Nanobody substitutions against a Thermococcaceae endonuclease

The binder covers a surface of a Thermococcaceae endonuclease where an exposed strand edge lies beside helices and loops, and glutamates sit among hydrophobic side chains. The binder is a nanobody, which reaches this surface mainly through its loops CDR1, CDR2 and CDR3.

Target sequence: MKVKTLTRELVTLATDLGLEAVPEYRTGDGTRIDVAVLKDGEKLLAIELENSYKWIRQRIVYNIVKASRAGFPELWIVYPFQAPSLGWIEEYAEELDVSISILKPEELKRALACF

Starting nanobody: QVQLVESGGGPVEAGGSLRLSCAASGRLPSGGVRAWFRQAPGKEREFLSVLDAVSDSTSIADSVKGRFTMSRDPAKITVYLQMNGLKPEDTAVYYCAARRGYMSGYNYGEEDFYDWGQGTQVTVSS

A model of the two together, with the target as the first chain:
């Protein structure tokens, strides 16, 4: 997955859609979201680009907590490998008021265009 | 919570057609997934079709492939199930379902959907 290229494409597409995409978004508690999507200051979507299969379920749990604490209601995990079964992790995201999706990199631009 | 309301069911003669609608009240996340199921009397609920909101792609169960088609309106609020060539064995309560998140390459089952409509009855007479 070409993270820098994809990030630039996201920023361009978000701008064309009237959205603000902020790469390397710094949260109030000192963590960082790979790309945050906002509109008129409203936090809409956190995007995390996960380029490794190692510890993916644990990293997804961390990303859910990070998105929740930062006030994002929706989280996309961009993941080039076979999506793991989430099980209890999806229920946990729901408890934290975060809707989670797992996308392949090639689906991301279309997904944002439909946002 | 998303509230789903099915409509368009009713009696129809064998060989006929019906178009079911499923309206959502409330906003689904952009990664949401919509599906159709049915349940005939005395049988378990059967998967029919799924549409993922990310790509607008659809999947249809083999049992109804070629006869049923799932689609969505441009506003993304309503999904449809077009049913052609109806047979008495298609008699069932038809359910619309939704889940909040999309999972690429995943084969969804009944347990993967969290929001369900009350269902609409389809009765196919011979």
């Amino acid at each position: 997955m070409k993270v820098k290229t994809l990030t630039r494409e996201l920023v361009t597409l978000a701008t064309d859609l009237g959205l603000e995409a902020v790469p390397e978004y710094r949260t109030g508690d000192g963590t960082r979201i790979d790309v945050a999507v906002l509109k008129d200051g409203e936090k809409l979507l956190a995007i995390e680009l996960e380029n490794s299969y190692k510890w993916i379920r644990q990293r997804i749990v961390y990303n859910i907590v990070k998105a929740s604490r930062a006030g994002f209601p929706e989280l996309w995990i961009v993941y080039p490998f076979q999506a793991p079964s989430l099980g209890w992790i999806e229920e946990y995201a729901e408890e934290l008021d975060v809707s989670i999706s797992i996308l392949k990199p090639e689906e991301l631009k279309r997904a944002l265009a439909c946002f | 919570q998303v509230q789903l309301v099915e409509s368009g069911g009713g009696p129809v003669e064998a060989g006929g057609s019906l178009r079911l609608s499923c309206a959502a009240s409330g906003r689904l996340p952009s990664g949401g997934v919509r599906a159709w199921f049915r349940q005939a009397p005395g049988k378990e609920r059967e998967f029919l079709s799924v549409l993922d909101a990310v790509s607008d792609s659809t999947s249809i169960a083999d049992s109804v492939k070629g006869r049923f088609t799932m689609s969505r309106d441009p506003a993304k609020i309503t999904v449809y199930l077009q049913m052609n060539g109806l047979k008495p064995e298609d008699t069932a309560v038809y359910y619309c379902a939704a889940r909040r998140g999309y999972m690429s390459g995943y084969n969804y089952g009944e347990e993967d959907f969290y929001d369900w409509g009350q269902g609409t009855q389809v009765t196919v007479s011979s």

All structures and rankings here come from prediction, not measurement. Numbering is sequential along each chain and follows no antibody scheme. Each variant is built on and compared with the best design so far, and its substitutions carry forward only if it ranks higher.

1. What happens with P29S in CDR1 and G105R in CDR3?

Result: The variant ranks lower. Binder Pro29 rests against target Glu74 and Ser99, which serine only grazes, and binder Ser30 and Gly31 lose their backbone hydrogen bonds to Glu74. Position 105 makes no lasting contact either way. A disturbed CDR1 is a plausible cause, though neither substitution is isolated.

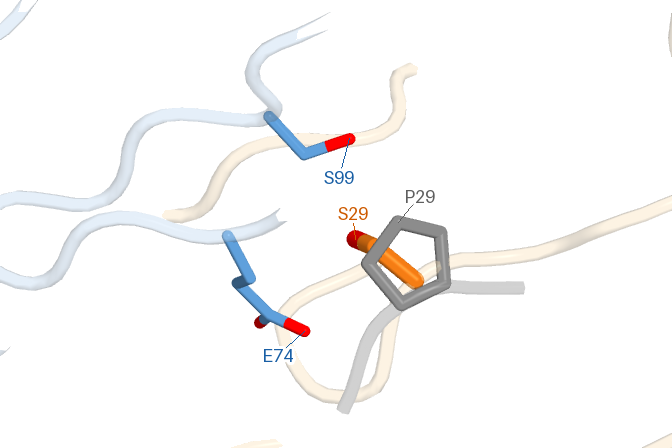
P29S is shown with target Glu74 and Ser99, the old side chain in gray, the new in orange and target residues in blue. These views use one predicted model apiece and draw its polar contacts as dashes; only those that persist from model to model count as bonds in the text.

2. How does S30A in CDR1 fare with R99Q in CDR3?

Result: It ranks far lower. Binder Ala30 keeps the backbone hydrogen bond to target Glu74 and meets target Trp76, but lacks serine's side-chain bond. The salt bridge from binder Arg99 to target Glu90 becomes a neutral glutamine's hydrogen bond. Losing that charge pairing may contribute to the drop.

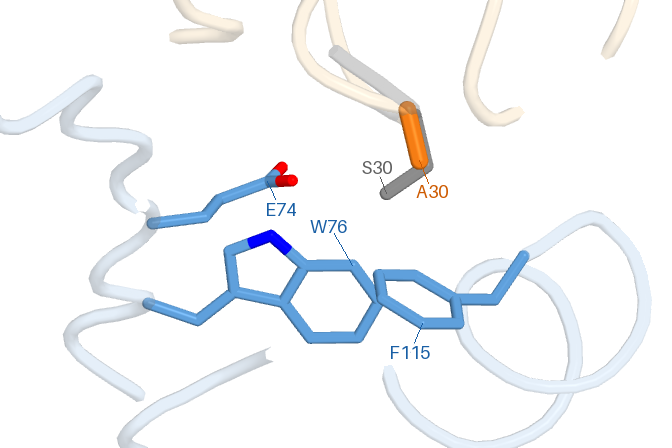
S30A is shown with target Glu74, Trp76 and Phe115.

3. What about S30G with Y102L in CDR3?

Result: This pair ranks lower. Binder Gly30 gives up the side-chain bond to target Glu74 and contact with target Phe115. Binder Leu102 retains backbone bonds to target Ser101 and Ile102, but has no hydroxyl to bond with target Glu107 as tyrosine does. Either substitution could be responsible.

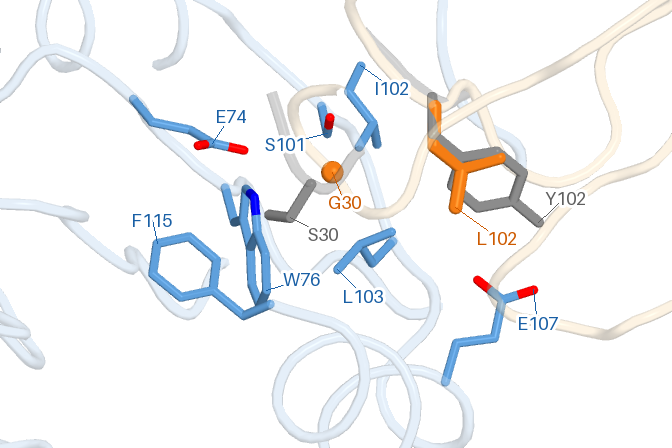
Y102L and S30G appear among target residues including Glu74, Ile102, Glu107 and Phe115.

4. What does Y106R in CDR3 do?

Result: It ranks higher and becomes the best design so far. Binder Tyr106 has no stable partner, whereas arginine forms a salt bridge with Glu90 on a target helix. Binder Met103 also gains contact with target Glu90 and Ile100. Placing a long, positive side chain beside this acid probably explains the gain.

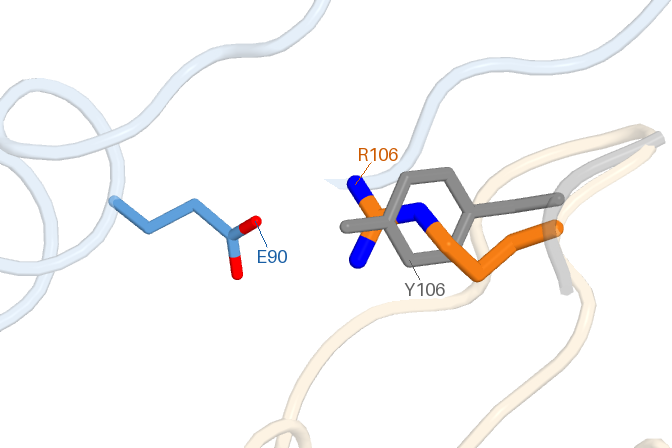
Y106R is shown with target Glu90.

5. What if S30A accompanies Y114K in CDR3?

Result: The combination ranks higher, and both substitutions are kept. Binder position 30 trades contact with target Phe115 for Trp76, while Lys114 only brushes target Glu94. Elsewhere, binder Arg27 gains a salt bridge to target Glu74 and lies against Phe115, so the benefit may be indirect. Since alanine is acceptable here, R99Q looks the likelier cause of the drop in variant 2.

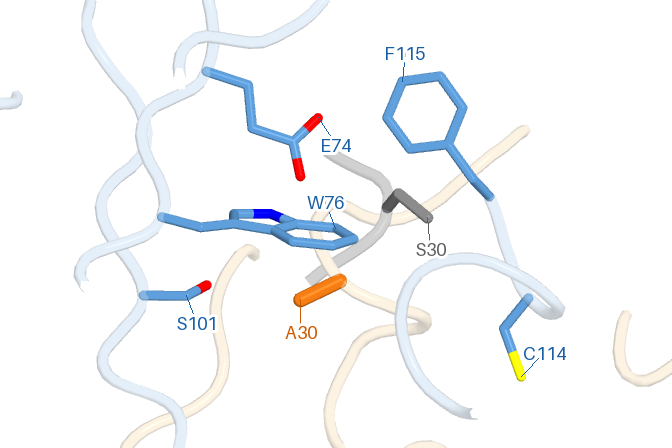
S30A appears with target Glu74, Trp76, Ser101, Cys114 and Phe115.

6. Where does A30E with S55T in CDR2 rank?

Result: It ranks far lower. Binder Glu30 loses the backbone bond to target Glu74, and binder Arg27 loses its hold on target Glu74 and Phe115. Binder Thr55 does add a backbone hydrogen bond to target Arg110. Repulsion between the new glutamate and Glu74 may dislodge CDR1.

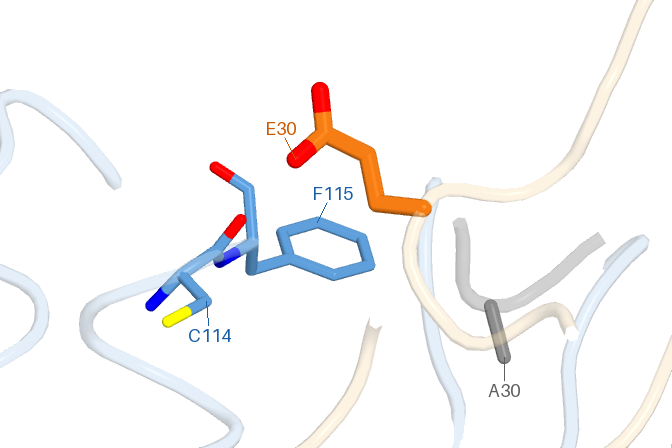
A30E is shown with target Cys114 and Phe115, the old binder overlaid on the new pose.

7. How does S55L do on its own?

Result: It ranks about level and is not kept. Binder Ser55 skims target Arg110, and leucine makes similarly faint contact with target Glu107. This position seems too peripheral for a larger hydrophobic side chain to matter.

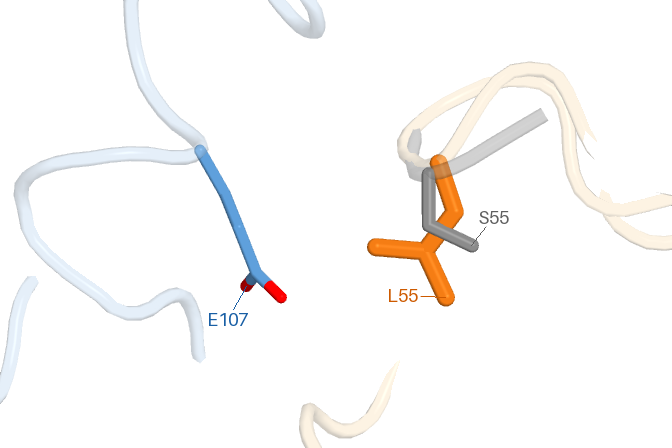
S55L is shown with target Glu107.

8. What follows from P29L?

Result: The design ranks lower. Binder Leu29 still meets target Glu74 but leaves target Ser99, and binder Arg27 loses its contacts with target Glu74 and Phe115. Proline's ring restricts the backbone, which may help position its neighbors.

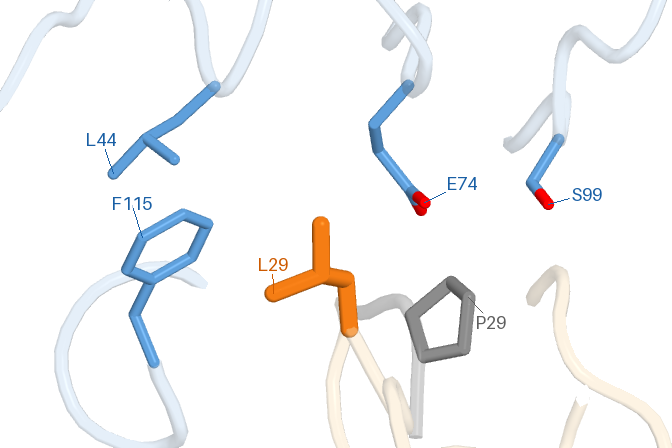
P29L appears with target Leu44, Glu74, Ser99 and Phe115.

9. What is the effect of P29V?

Result: Valine also ranks lower. It makes no lasting target contact, binder Arg27 disengages again, and binder Ala30 loses its backbone bond to target Glu74. A hydrophobic side chain of similar size apparently cannot stand in for proline's shape.

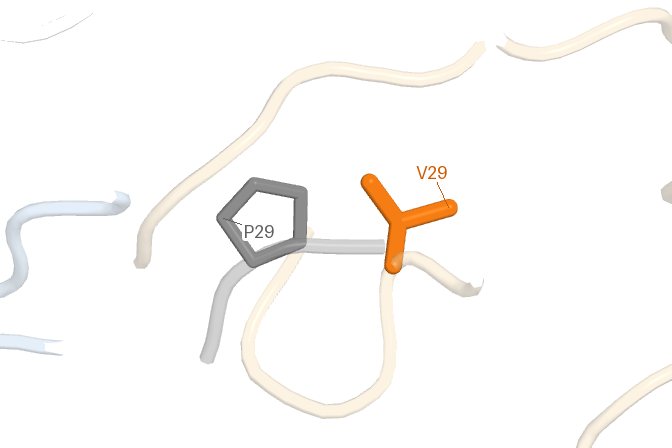
P29V is shown with the old binder overlaid on the new pose and no target residue near enough to draw.

10. How do A53Y and D56Q in CDR2 compare?

Result: The ranking is essentially unchanged, and neither is kept. Binder Tyr53 bonds to the backbone of target Arg110 and lies against Arg110 and Cys114. Binder Gln56 still touches Arg110 but lacks aspartate's salt bridge. The added packing and lost charge pairing may cancel, or both may matter little.

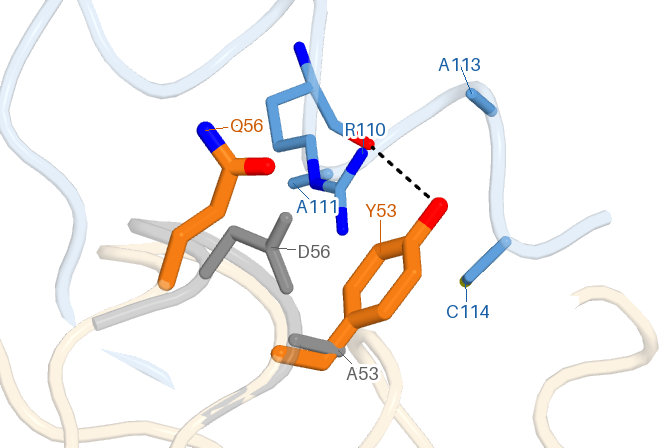
A53Y and D56Q appear with target Arg110, Ala111, Ala113 and Cys114.

11. What does M103F in CDR3 change?

Result: It ranks about the same, so methionine stays. Both side chains contact target Leu86, Glu90, Ile100, Ser101 and Ile102. This largely hydrophobic patch seems to accept either a flexible chain or an aromatic ring.

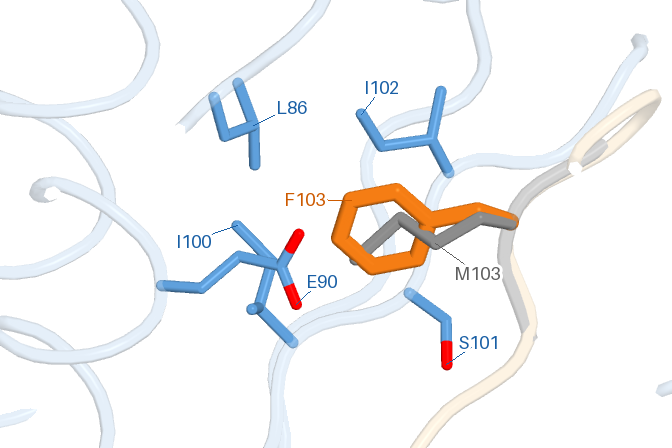
M103F is shown with target Leu86, Glu90, Ile100, Ser101 and Ile102.

12. What comes of A30G with A53P?

Result: Together they rank higher, giving a new best design so far. Binder Gly30 keeps the backbone bond to target Glu74 but leaves target Trp76. Binder Pro53 loses alanine's backbone bond to target Arg110 and only grazes target Cys114. These contacts do not explain the gain, though altered loop shapes might.

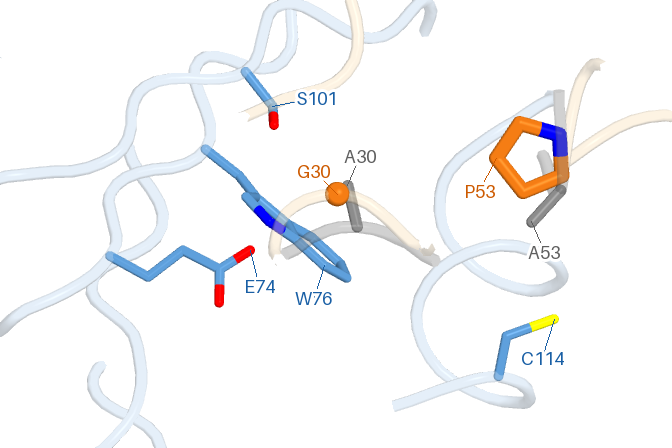
A30G and A53P appear with target Glu74, Trp76, Ser101 and Cys114.

13. How does R27G in CDR1 fare with Y102M?

Result: The variant ranks far lower. Glycine removes binder Arg27's salt bridge to target Glu74 and its contact with target Phe115, and binder Gly30 loses its bond to Glu74. Binder Met102 preserves the backbone bonds and adds hydrophobic contacts, but loses the hydrogen bond to target Glu107. Extra packing appears not to offset these polar losses.

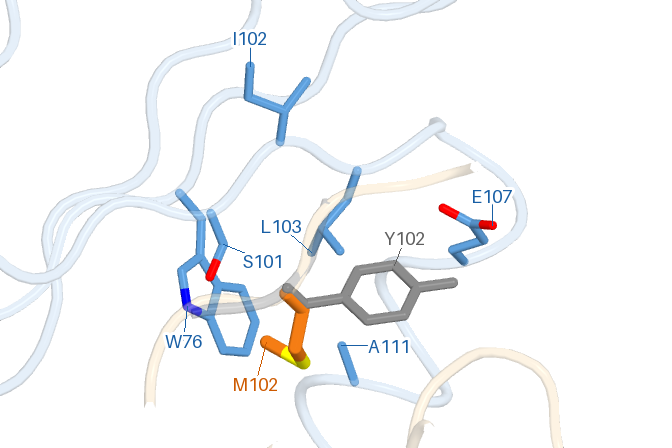
Y102M is shown among target residues including Trp76, Leu103, Glu107 and Ala111.

14. What happens with R99S and G101Q in CDR3?

Result: They rank lower. Binder Ser99 makes no stable contact, so arginine's salt bridge to target Glu90 is gone. Binder Gln101 now rests against Glu90, but neutral contact is probably a poor replacement, consistent with variant 2.

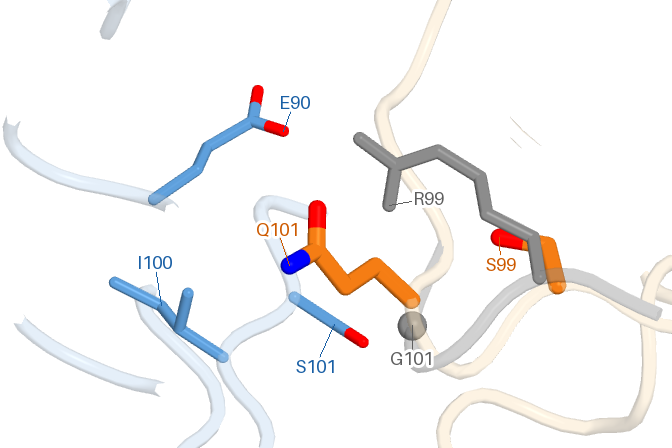
G101Q and R99S appear with target Glu90, Ile100 and Ser101.

15. What about R27N with P53I?

Result: This design ranks far lower. Binder Asn27, shorter than arginine and uncharged, engages neither target Glu74 nor Phe115, while binder Ile53 settles against target Cys114. Together with variant 13, this suggests that Arg27 matters, although it is never replaced alone.

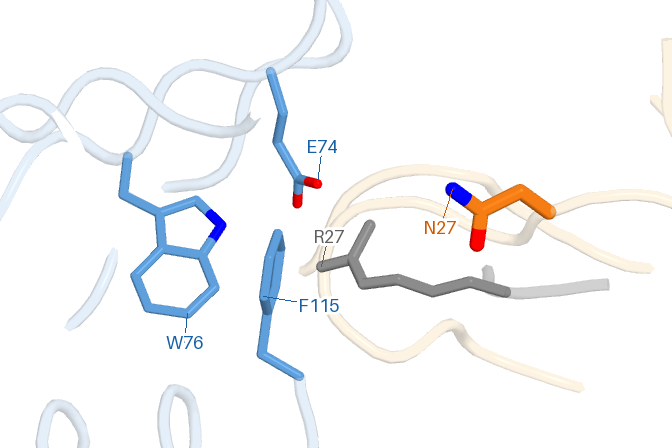
R27N is shown with target Glu74, Trp76 and Phe115.

16. Where does P29E place the design?

Result: It ranks far lower. Binder Glu29 keeps contact with target Ser99 and also lies against target Glu74. That added contact brings like charges together, so repulsion may compound the loss of proline's rigidity.

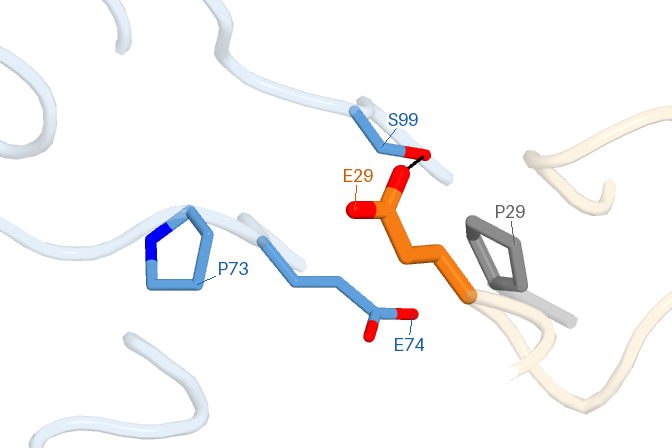
P29E appears with target Pro73, Glu74 and Ser99.

17. What do P29D and M103S do together?

Result: The pair ranks far lower. Binder Asp29 leaves target Ser99, and binder Gly30 loses its bond to target Glu74. Small, polar Ser103 only brushes target Ile102, vacating the patch that methionine covers. Both an acidic CDR1 and lost hydrophobic packing could contribute.

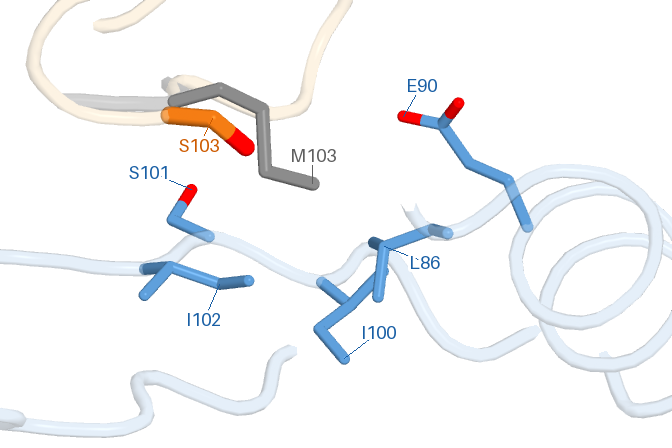
M103S is shown with target Leu86, Glu90, Ile100, Ser101 and Ile102.

Which design is best overall?

Variant 12 is, differing from the start by S30G, A53P, Y106R and Y114K. It ranks far higher than the starting nanobody, and its interface is predicted with confidence.

Final sequence: QVQLVESGGGPVEAGGSLRLSCAASGRLPGGGVRAWFRQAPGKEREFLSVLDPVSDSTSIADSVKGRFTMSRDPAKITVYLQMNGLKPEDTAVYYCAARRGYMSGRNYGEEDFKDWGQGTQVTVSS

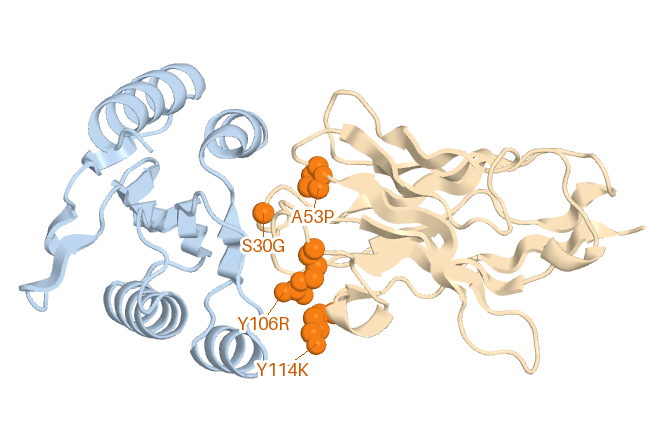
The whole final complex shows the target in pale blue and the binder in pale orange, with side chains that differ from the start as orange spheres.

What does this target want from a binder?

The predictions favor positive side chains facing the target's glutamates: binder Arg27 at target Glu74, and binder Arg99 and Arg106 at target Glu90. Of these, only Arg106 is supported by a substitution made alone.

At the center of the modelled interface, binder Tyr102 and Ser104 pair their backbones with target Ile102 and offer hydroxyls to target Glu107. Between them, binder position 103 suits a large hydrophobic residue, either methionine or phenylalanine.

In CDR1, the predictions favor proline at 29 and a small residue at 30 whose backbone can reach target Glu74. CDR2 appears more tolerant, and the binder's Pro53 and Lys114 each arrive with another substitution, so their own contributions are unknown. The rankings argue against acidic residues at binder positions 29 and 30, and, on the evidence of paired substitutions, against removing Arg27, Arg99 or Tyr102 or making position 103 small and polar.